Biochemist: A phenylalanine sits amid a helix on our target, a stress-response A/B barrel domain-containing protein from Burkholderiales, offering a greasy patch among charged neighbors. The binder is a nanobody, numbered sequentially rather than by an antibody scheme.

Target: MIKHIVMWNIRGETADKKRVSALFVKSRFETLIGVIPGLTSLEVGLDTSGVDYACDVVLYTEFADQQALENYATHPEHLRVKQEIGDLRISRYQVDYPWDVAETVERAI

Starting nanobody: QVQLQESGGGLVQAGGSLRLSCAASGSILYESFAGWYRQAPGKQREFVAISHEDVTVSAGSVKGRFTISRDNAKNTVYLQMNSLEPEDTAVYYCNVLLRGKVYWGQGTQVTVSA

A model of the two together, with the target as the first chain:
């Protein structure tokens, strides 16, 4: 399983405009649920901390394997969502990592 | 089900104005996202403006020139386009996101002559 986690800052000169834009980004990514082969989990979160170093939005996704993640990157529905969001996302930060915990815990006793 | 019909496109000289309308066949709820997108020949469809509740957001390329609005009682979304430039020439599409479903109109042509 691959975890693909992306964070953005969102364009907006007022808090209200940033909030609406973030909700829009969330709503557009949520249209991918059940549509992308191998996308096994999708969640979009909006920051509530308000600290100066926080990003505005997080996309949390899980993929069955690396191939599913690579296919997602060029999938027509993902590309549609990117186009619909346009320039609302103004900075991007990303972490991808494999996750398989079942084999590492059993040795501790 | 929601069906969307755009109107108000046409030919206009640079510096001119147009008002696009998008009539919906179903109820547009206050919680919906209503928006306008455009596609020039040979280019990808791009975001123009969105409205959600009492807040509107415009793309940087049209900020200050284009204004989205809506009238939920008339089931209609508008795009007021001012100070039009030849680069604004495109097919303009109305879009509504309501309760996880996306609805598109057929598009209306806007042509801005130099």
């Amino acid at each position: 399983m691959i975890k693909h986690i992306v964070m953005w800052n969102i364009r907006g000169e007022t808090a209200d405009k940033k909030r609406v834009s973030a909700l829009f980004v969330k709503s557009r990514f949520e249209t991918l649920i059940g549509v992308i082969p191998g996308l096994t989990s999708l969640e979009v979160g909006l920051d509530t901390s308000g600290v100066d170093y926080a990003c505005d939005v997080v996309l949390y996704t899980e993929f069955a394997d690396q191939q599913a993640l690579e296919n997602y990157a060029t999938h027509p529905e993902h590309l549609r969502v990117k186009q619909e969001i346009g320039d609302l996302r103004i900075s991007r930060y990303q972490v991808d990592y494999p996750w398989d915990v079942a084999e590492t815990v059993e040795r501790a006793i | 089900q929601v069906q969307l019909q755009e109107s108000g496109g046409g030919l206009v000289q640079a510096g001119g104005s147009l008002r696009l309308s998008c009539a919906a066949s179903g109820s547009i709820l206050y919680e919906s996202f209503a928006g306008w997108y455009r596609q020039a020949p040979g280019k990808q469809r791009e975001f123009v403006a969105i409205s959600h509740e009492d807040v509107t957001v415009s793309a940087g390329s049209v900020k200050g020139r284009f204004t989205i609005s809506r009238d939920n009682a008339k089931n209609t979304v508008y795009l007021q386009m001012n100070s039009l430039e030849p680069e604004d020439t495109a097919v303009y599409y109305c879009n509504v996101l309501l309760r996880g479903k996306v609805y598109w109109g057929q598009g209306t042509q806007v042509t801005v002559s130099a």

How do they meet?

Structural biologist: Every structure and binding effect here is a computational prediction, with no experimental measurement behind it. That phenylalanine is the target's Phe24. The nanobody's CDR loops cover its helix from Asp16 to Arg28, while the framework rests against the target's Gln83, Glu84 and Leu88.

Biochemist: The first trial changes the nanobody's Ile50 to Lys and Val55 to Tyr, both in CDR2. What happens?

Structural biologist: It comes out far behind in the prediction. Ile50 lies against the target's Phe24, and Val55 against Asp16, Lys17 and Val20, but the variant has no reliable placement. Either a charge beside the ring or extra bulk at 55 could be responsible.

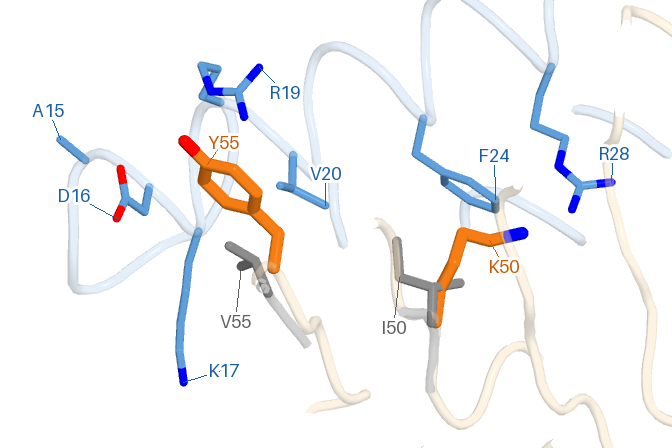
Val55 to Tyr and Ile50 to Lys, laid onto the earlier pose near the target's Asp16, Lys17, Val20 and Phe24, with old side chains gray, new ones orange and target residues blue. These views use one predicted model apiece and draw its polar contacts as dashes; some don't hold up in repeat predictions, and the text doesn't count them.

Biochemist: What about Ser58 to Asp in CDR2, with Leu97 to Phe in CDR3?

Structural biologist: The calculation favors the pair, making it the running best. Position 97 trades the target's Arg28 for Thr31 and keeps Ser27. Neither residue at 58 engages the target, and the nanobody's Lys63 loses its salt bridge to Glu13. The broader ring may cover the helix better, though its share is not isolated.

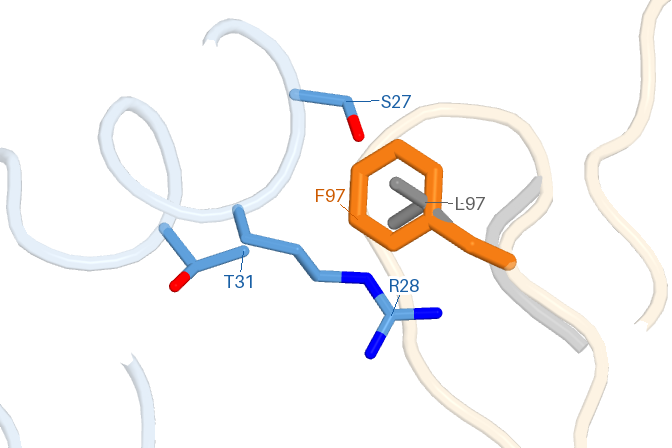
Leu97 to Phe beside the target's Ser27, Arg28 and Thr31.

Biochemist: And Asn95 to Asp with Gly100 to Ser, in CDR3?

Structural biologist: Strongly disfavored by the calculation. Asn95 hydrogen-bonds to the target's Arg28, and Gly100 grazes Thr31. Aspartate might seem a natural partner for arginine, yet no dependable complex emerges to show what goes amiss.

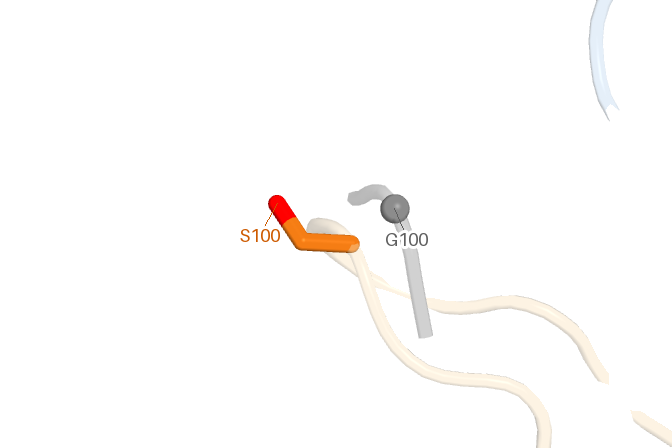
Gly100 to Ser laid onto the earlier pose, with no target residue close enough to draw.

Biochemist: How do Val55 to Lys and Phe97 to Tyr fare?

Structural biologist: They fall far behind in the prediction, and the binding arrangement becomes uncertain. Lysine would put positive charge where Val55 meets the target's Lys17, while tyrosine adds a hydroxyl near Ser27 and Thr31. Either could be costly.

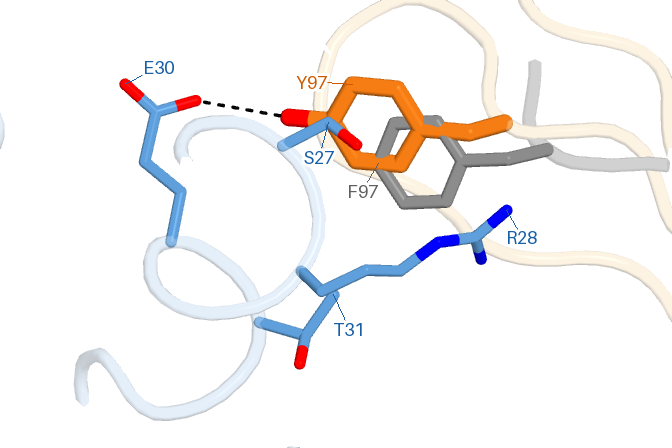
Phe97 to Tyr near the target's Ser27, Arg28, Glu30 and Thr31.

Biochemist: Suppose Phe33 to Asn in CDR1 comes with Ile50 to Leu and Phe97 to Trp.

Structural biologist: The calculation heavily disfavors that, and cannot place the nanobody with confidence. Phe33 covers the target's Leu23 and Phe24, Ile50 also meets Phe24, and Phe97 lies farther along the helix. Reshaping all these hydrophobic contacts together may be too disruptive.

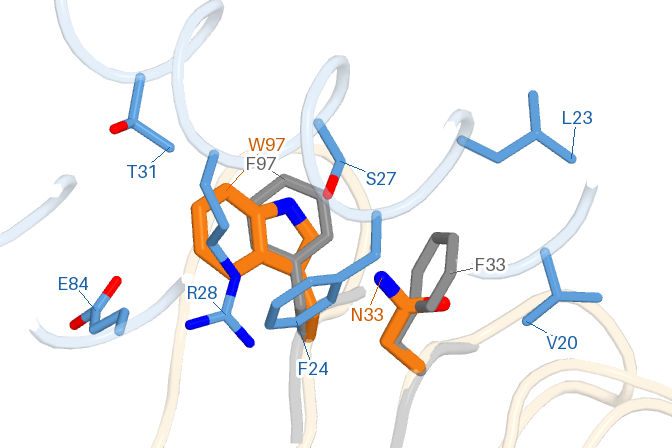
Phe33 to Asn and Phe97 to Trp, laid onto the earlier pose near the target's Leu23, Phe24, Ser27 and Thr31.

Biochemist: What of His52 to Gln and Val57 to Leu in CDR2, plus Phe97 to Ser?

Structural biologist: That trial comes out behind in the prediction. The original residues meet the target at Val20, at Lys17, and at Ser27 and Thr31, respectively, while the new contacts are too uncertain to read. Losing the ring is one plausible cost.

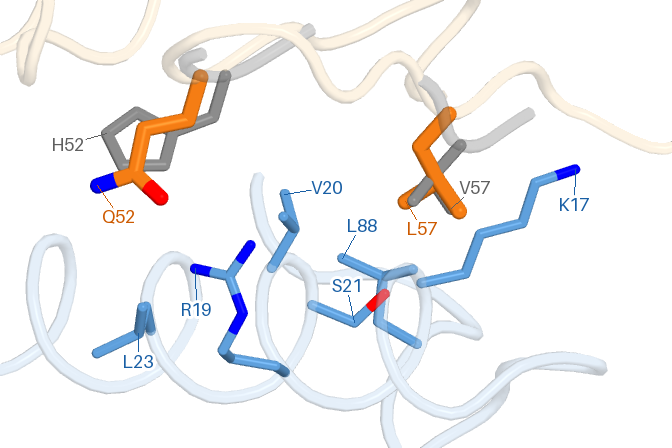
Val57 to Leu and His52 to Gln near the target's Lys17, Val20 and Leu23.

Biochemist: And Ile50 to Met with Glu53 to Lys, in CDR2?

Structural biologist: These come out ahead in the prediction and join the running best. Flexible, nonpolar methionine keeps the target's Phe24 and also reaches Val20 and Ser21. Glu53 only brushes the target's Arg19, and Lys53 makes no lasting contact. The wider packing may help, but the charge reversal could contribute too.

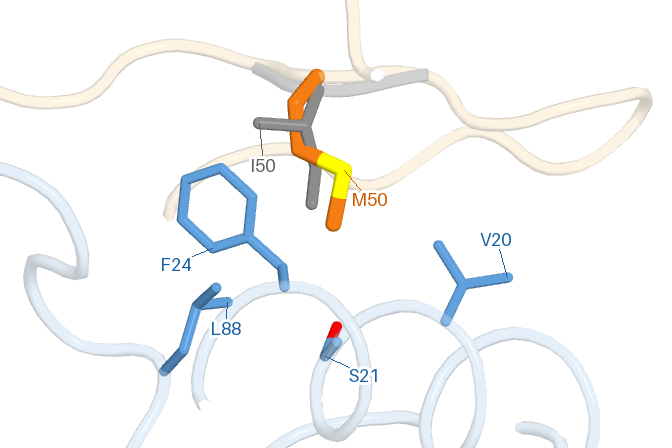
Ile50 to Met among the target's Val20, Ser21, Phe24 and Leu88.

Biochemist: What follows from His52 to Tyr with Phe97 to Leu?

Structural biologist: The prediction is about level, so neither is kept. Tyr52 adds the target's Leu23 to the Val20 contact. Phe97 by now touches Ser27, Arg28 and Thr31, and leucine gives up Thr31. A gain and a loss may cancel.

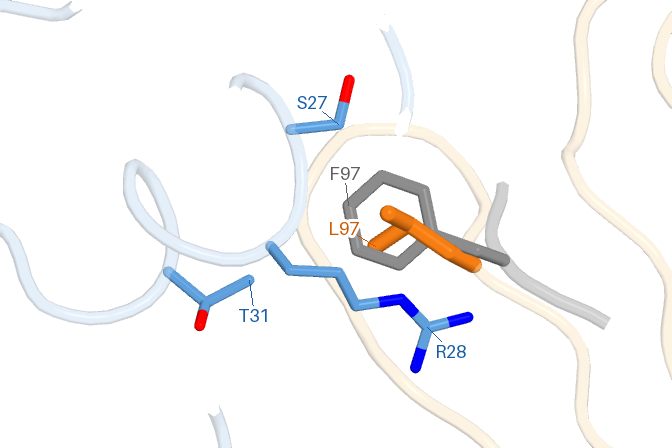
Phe97 to Leu beside the target's Ser27, Arg28 and Thr31.

Biochemist: How about Phe33 to Asn with Val102 to Ser in CDR3?

Structural biologist: The pair is disfavored by the calculation. Asn33 still meets the target's Phe24 but loses Leu23, while Ser102 merely skims Arg28, where valine had no regular contact. A small amide probably covers that hydrophobic patch poorly.

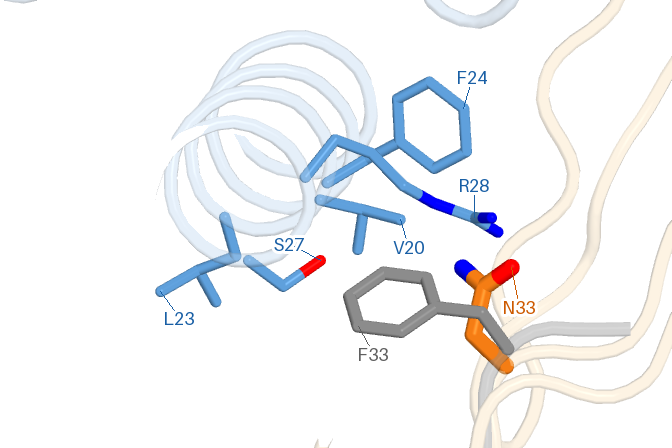
Phe33 to Asn near the target's Leu23 and Phe24.

Biochemist: And Val55 to Arg alone?

Structural biologist: It lands far behind in the prediction, with no trustworthy pose. Valine nestles against the target's Asp16, Lys17 and Val20. Arginine could in principle pair with Asp16, but the spot seems to suit a compact, nonpolar side chain.

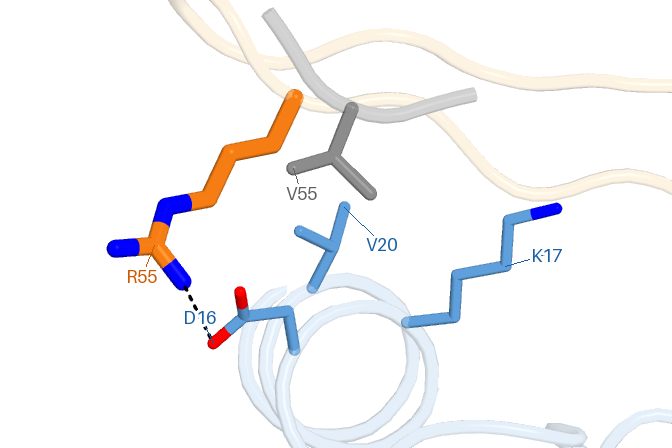
Val55 to Arg by the target's Asp16, Lys17 and Val20.

Biochemist: What about His52 to Arg?

Structural biologist: The calculation has no real preference, and the running best stands. Histidine rests on the target's Val20, whereas arginine only grazes Val20 and Leu23. Close packing here appears dispensable in this design.

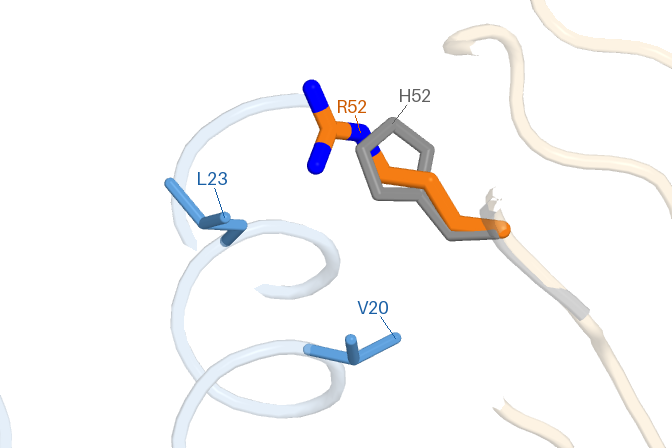
His52 to Arg near the target's Val20 and Leu23.

Biochemist: Take Asn95 to Leu, Phe97 to Trp and Gly100 to Leu together.

Structural biologist: They come out behind in the prediction. Leu95 cannot make the hydrogen bond to the target's Arg28. Trp97 keeps Arg28 and exchanges Ser27 and Thr31 for Phe24, while Leu100, like glycine, just brushes Thr31. The lost bond or the larger ring might matter, but their effects cannot be separated.

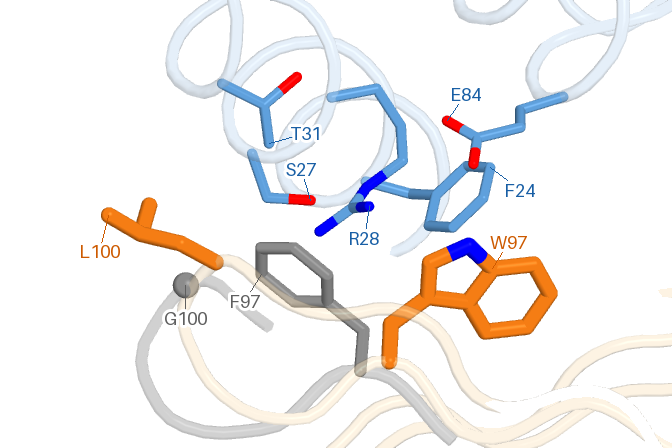
Phe97 to Trp and Gly100 to Leu near the target's Phe24, Arg28 and Thr31.

Biochemist: And Gly100 to Ile by itself?

Structural biologist: It is strongly favored by the calculation and becomes the running best. Curiously, Ile100 has no persistent contact, losing even glycine's light touch on the target's Thr31. Instead, Phe97 leaves Ser27 for Phe24 and Glu84, and the nanobody's Ser61 gains a backbone hydrogen bond to Asp87. Met50 lets go of Val20, and Asn95 of Arg28. My inference is that a branched residue restricts CDR3 and reseats the interface.

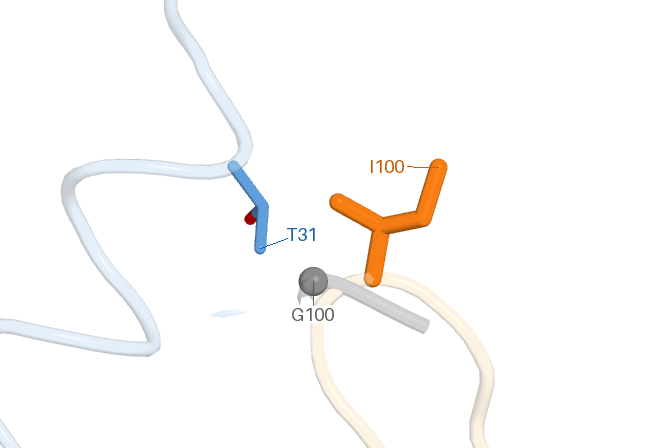
Gly100 to Ile with the target's Thr31.

Biochemist: What do Val55 to Ala, Asp58 to Asn and Arg99 to Asp do?

Structural biologist: They put the design far behind in the prediction. Ala55 retains the target's Val20 but loses Asp16 and Lys17. Position 58 still skims Arg11, and 99, in CDR3, keeps its backbone hydrogen bond to Arg28. The nanobody's Val57 picks up Val20, but Ser61 loses Asp87. Alanine may be too small, though the charge changes also come into question.

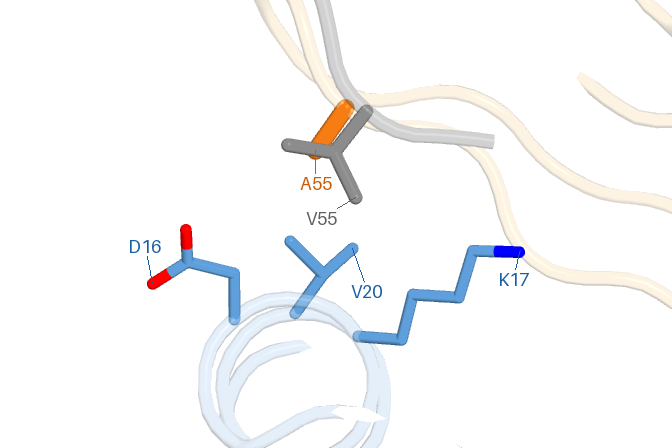
Val55 to Ala by the target's Asp16, Lys17 and Val20.

Biochemist: And Phe97 to Ala alone?

Structural biologist: The calculation disfavors it by a wide margin. The ring spans the target's Phe24, Arg28 and Glu84, while alanine scarcely reaches Arg28. The nanobody's Gly60 and Ser61 lose their backbone bonds to Asp87, and its Asp58 nears the like-charged Glu13. Met50 and Val57 gain Val20, evidently without compensating. The ring seems to steady the whole arrangement.

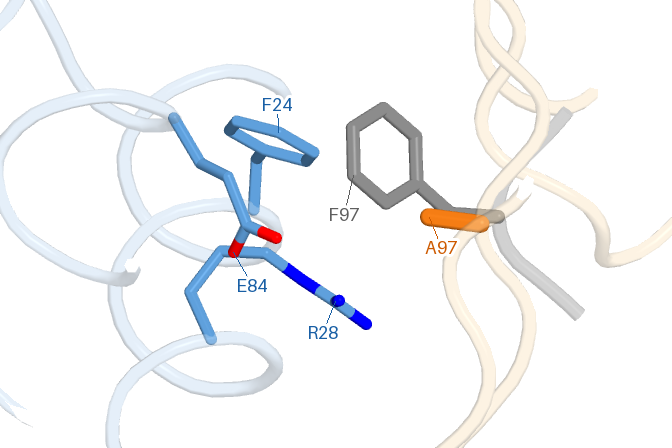
Phe97 to Ala facing the target's Phe24, Arg28 and Glu84.

Biochemist: How does the trial of Met50 to Tyr, Phe97 to Val and Val102 to His go?

Structural biologist: It trails far behind in the prediction, without a credible docking. Met50 and Phe97 both contact the target's Phe24, and Val102 lightly touches Arg28 and Glu84. Enlarging one partner of Phe24 while shrinking another may spoil the fit.

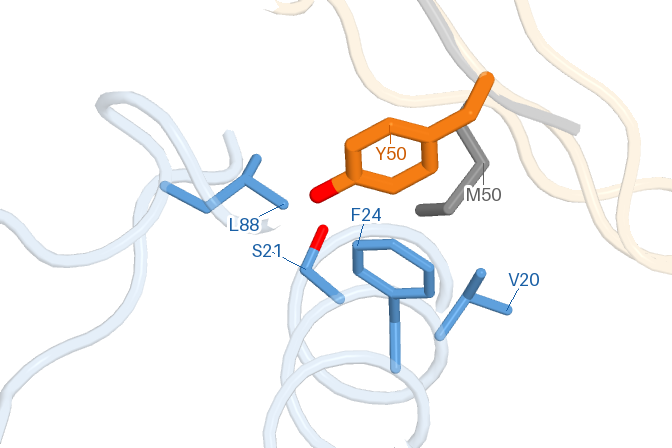
Met50 to Tyr, laid onto the earlier pose near the target's Val20, Ser21, Phe24 and Leu88.

Biochemist: What about Phe97 to Lys with Ile100 to Gln?

Structural biologist: Sharply disfavored by the calculation. Lys97 still reaches the target's Phe24, Arg28 and Glu84, Gln100 gains Thr31, and Met50 and Val57 add Val20. So contacts alone do not explain it. Charge beside Arg28 could hurt, as could losing isoleucine's presumed hold on the loop.

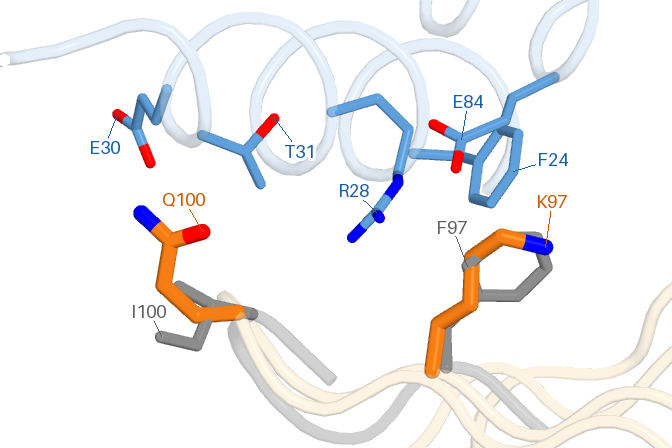
Phe97 to Lys and Ile100 to Gln near the target's Phe24, Arg28, Thr31 and Glu84.

Biochemist: And Leu29 to Ser in CDR1, with Met50 to Ile and His52 to Tyr?

Structural biologist: The set comes out ahead in the prediction and is the new running best. Position 29 stays clear of the target, and Ile50 meets Phe24 as methionine does. Tyr52 settles onto Val20, which histidine by now only grazes. That firmer contact may help, but no mutation here earns the credit alone.

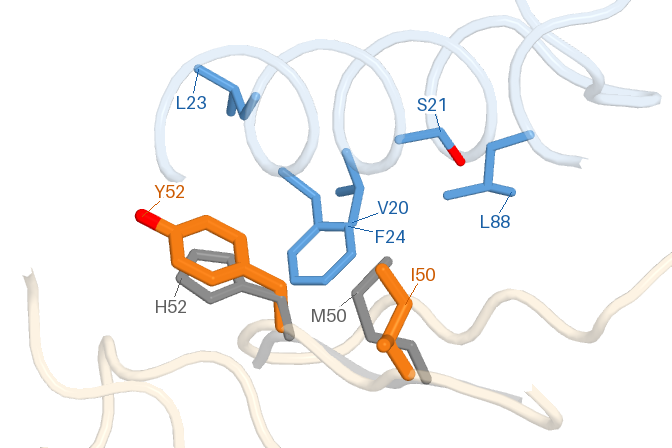
Met50 to Ile and His52 to Tyr near the target's Val20, Leu23 and Phe24.

Biochemist: What comes of Tyr52 to Lys with Thr56 to Val, in CDR2?

Structural biologist: The calculation disfavors them. Lys52 keeps only a glancing contact with the target's Val20, and position 56 brushes Lys17 either way. Losing the ring may cost something, although arginine's earlier tolerance at 52 argues against blaming charge alone.

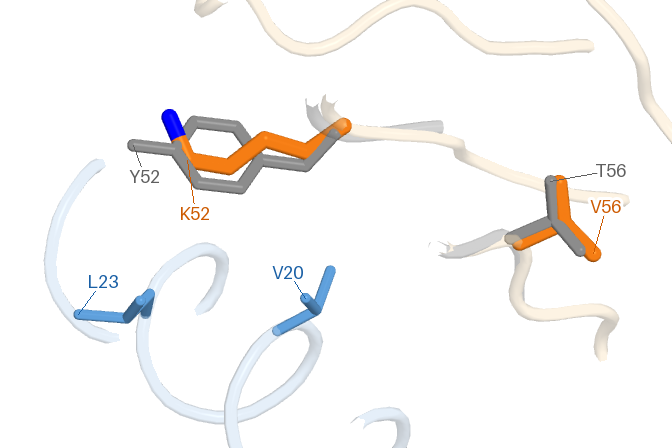
Tyr52 to Lys and Thr56 to Val, with the target's Val20 and Leu23.

Biochemist: Which design is best overall?

Structural biologist: The one carrying Leu29 to Ser, His52 to Tyr, Glu53 to Lys, Ser58 to Asp, Leu97 to Phe and Gly100 to Ile, with position 50 back at isoleucine. It comes out far ahead of the start in the prediction, with a confidently modelled interface.

Its sequence: QVQLQESGGGLVQAGGSLRLSCAASGSISYESFAGWYRQAPGKQREFVAISYKDVTVDAGSVKGRFTISRDNAKNTVYLQMNSLEPEDTAVYYCNVFLRIKVYWGQGTQVTVSA

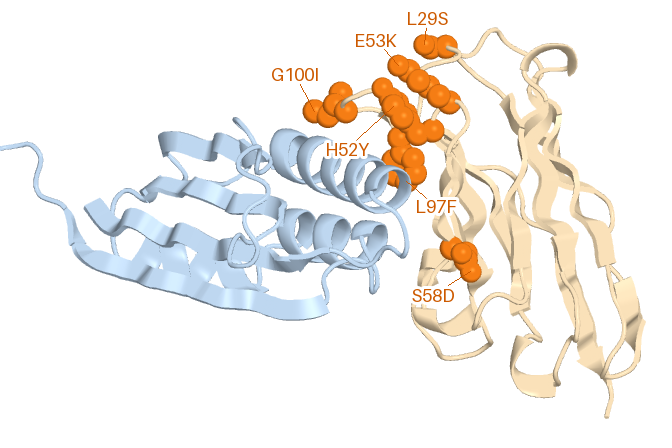
The whole final complex, target pale blue and nanobody pale orange, with side chains that differ from the start as orange spheres.

Biochemist: So what does this target want from a binder?

Structural biologist: The predictions favor hydrophobic cover around the target's Phe24, supplied by the nanobody's Phe33, isoleucine or methionine at 50, and Phe97, which also spans Arg28 and Glu84. They favor compact Val55 against the target's Asp16, Lys17 and Val20, with Val57 alongside. Position 52 is more forgiving, with tyrosine on Val20 in the best design. Ile100 helps markedly, apparently by shaping CDR3.

Around that core, the nanobody's Arg99 makes a backbone hydrogen bond to Arg28, as Gly60 and Ser61 do to Asp87. Its Tyr37 and Gln44 hydrogen-bond to Glu84 and Gln83, and Phe47 covers Gly86 and Leu88, though no trial mutates these framework positions.

The clearest things to avoid are arginine at 55 and alanine at 97, each strongly disfavored alone. From combined mutations, the predictions also caution against other replacements at 55, asparagine at 33, and lysine at 50 or 97 beside the target's Phe24.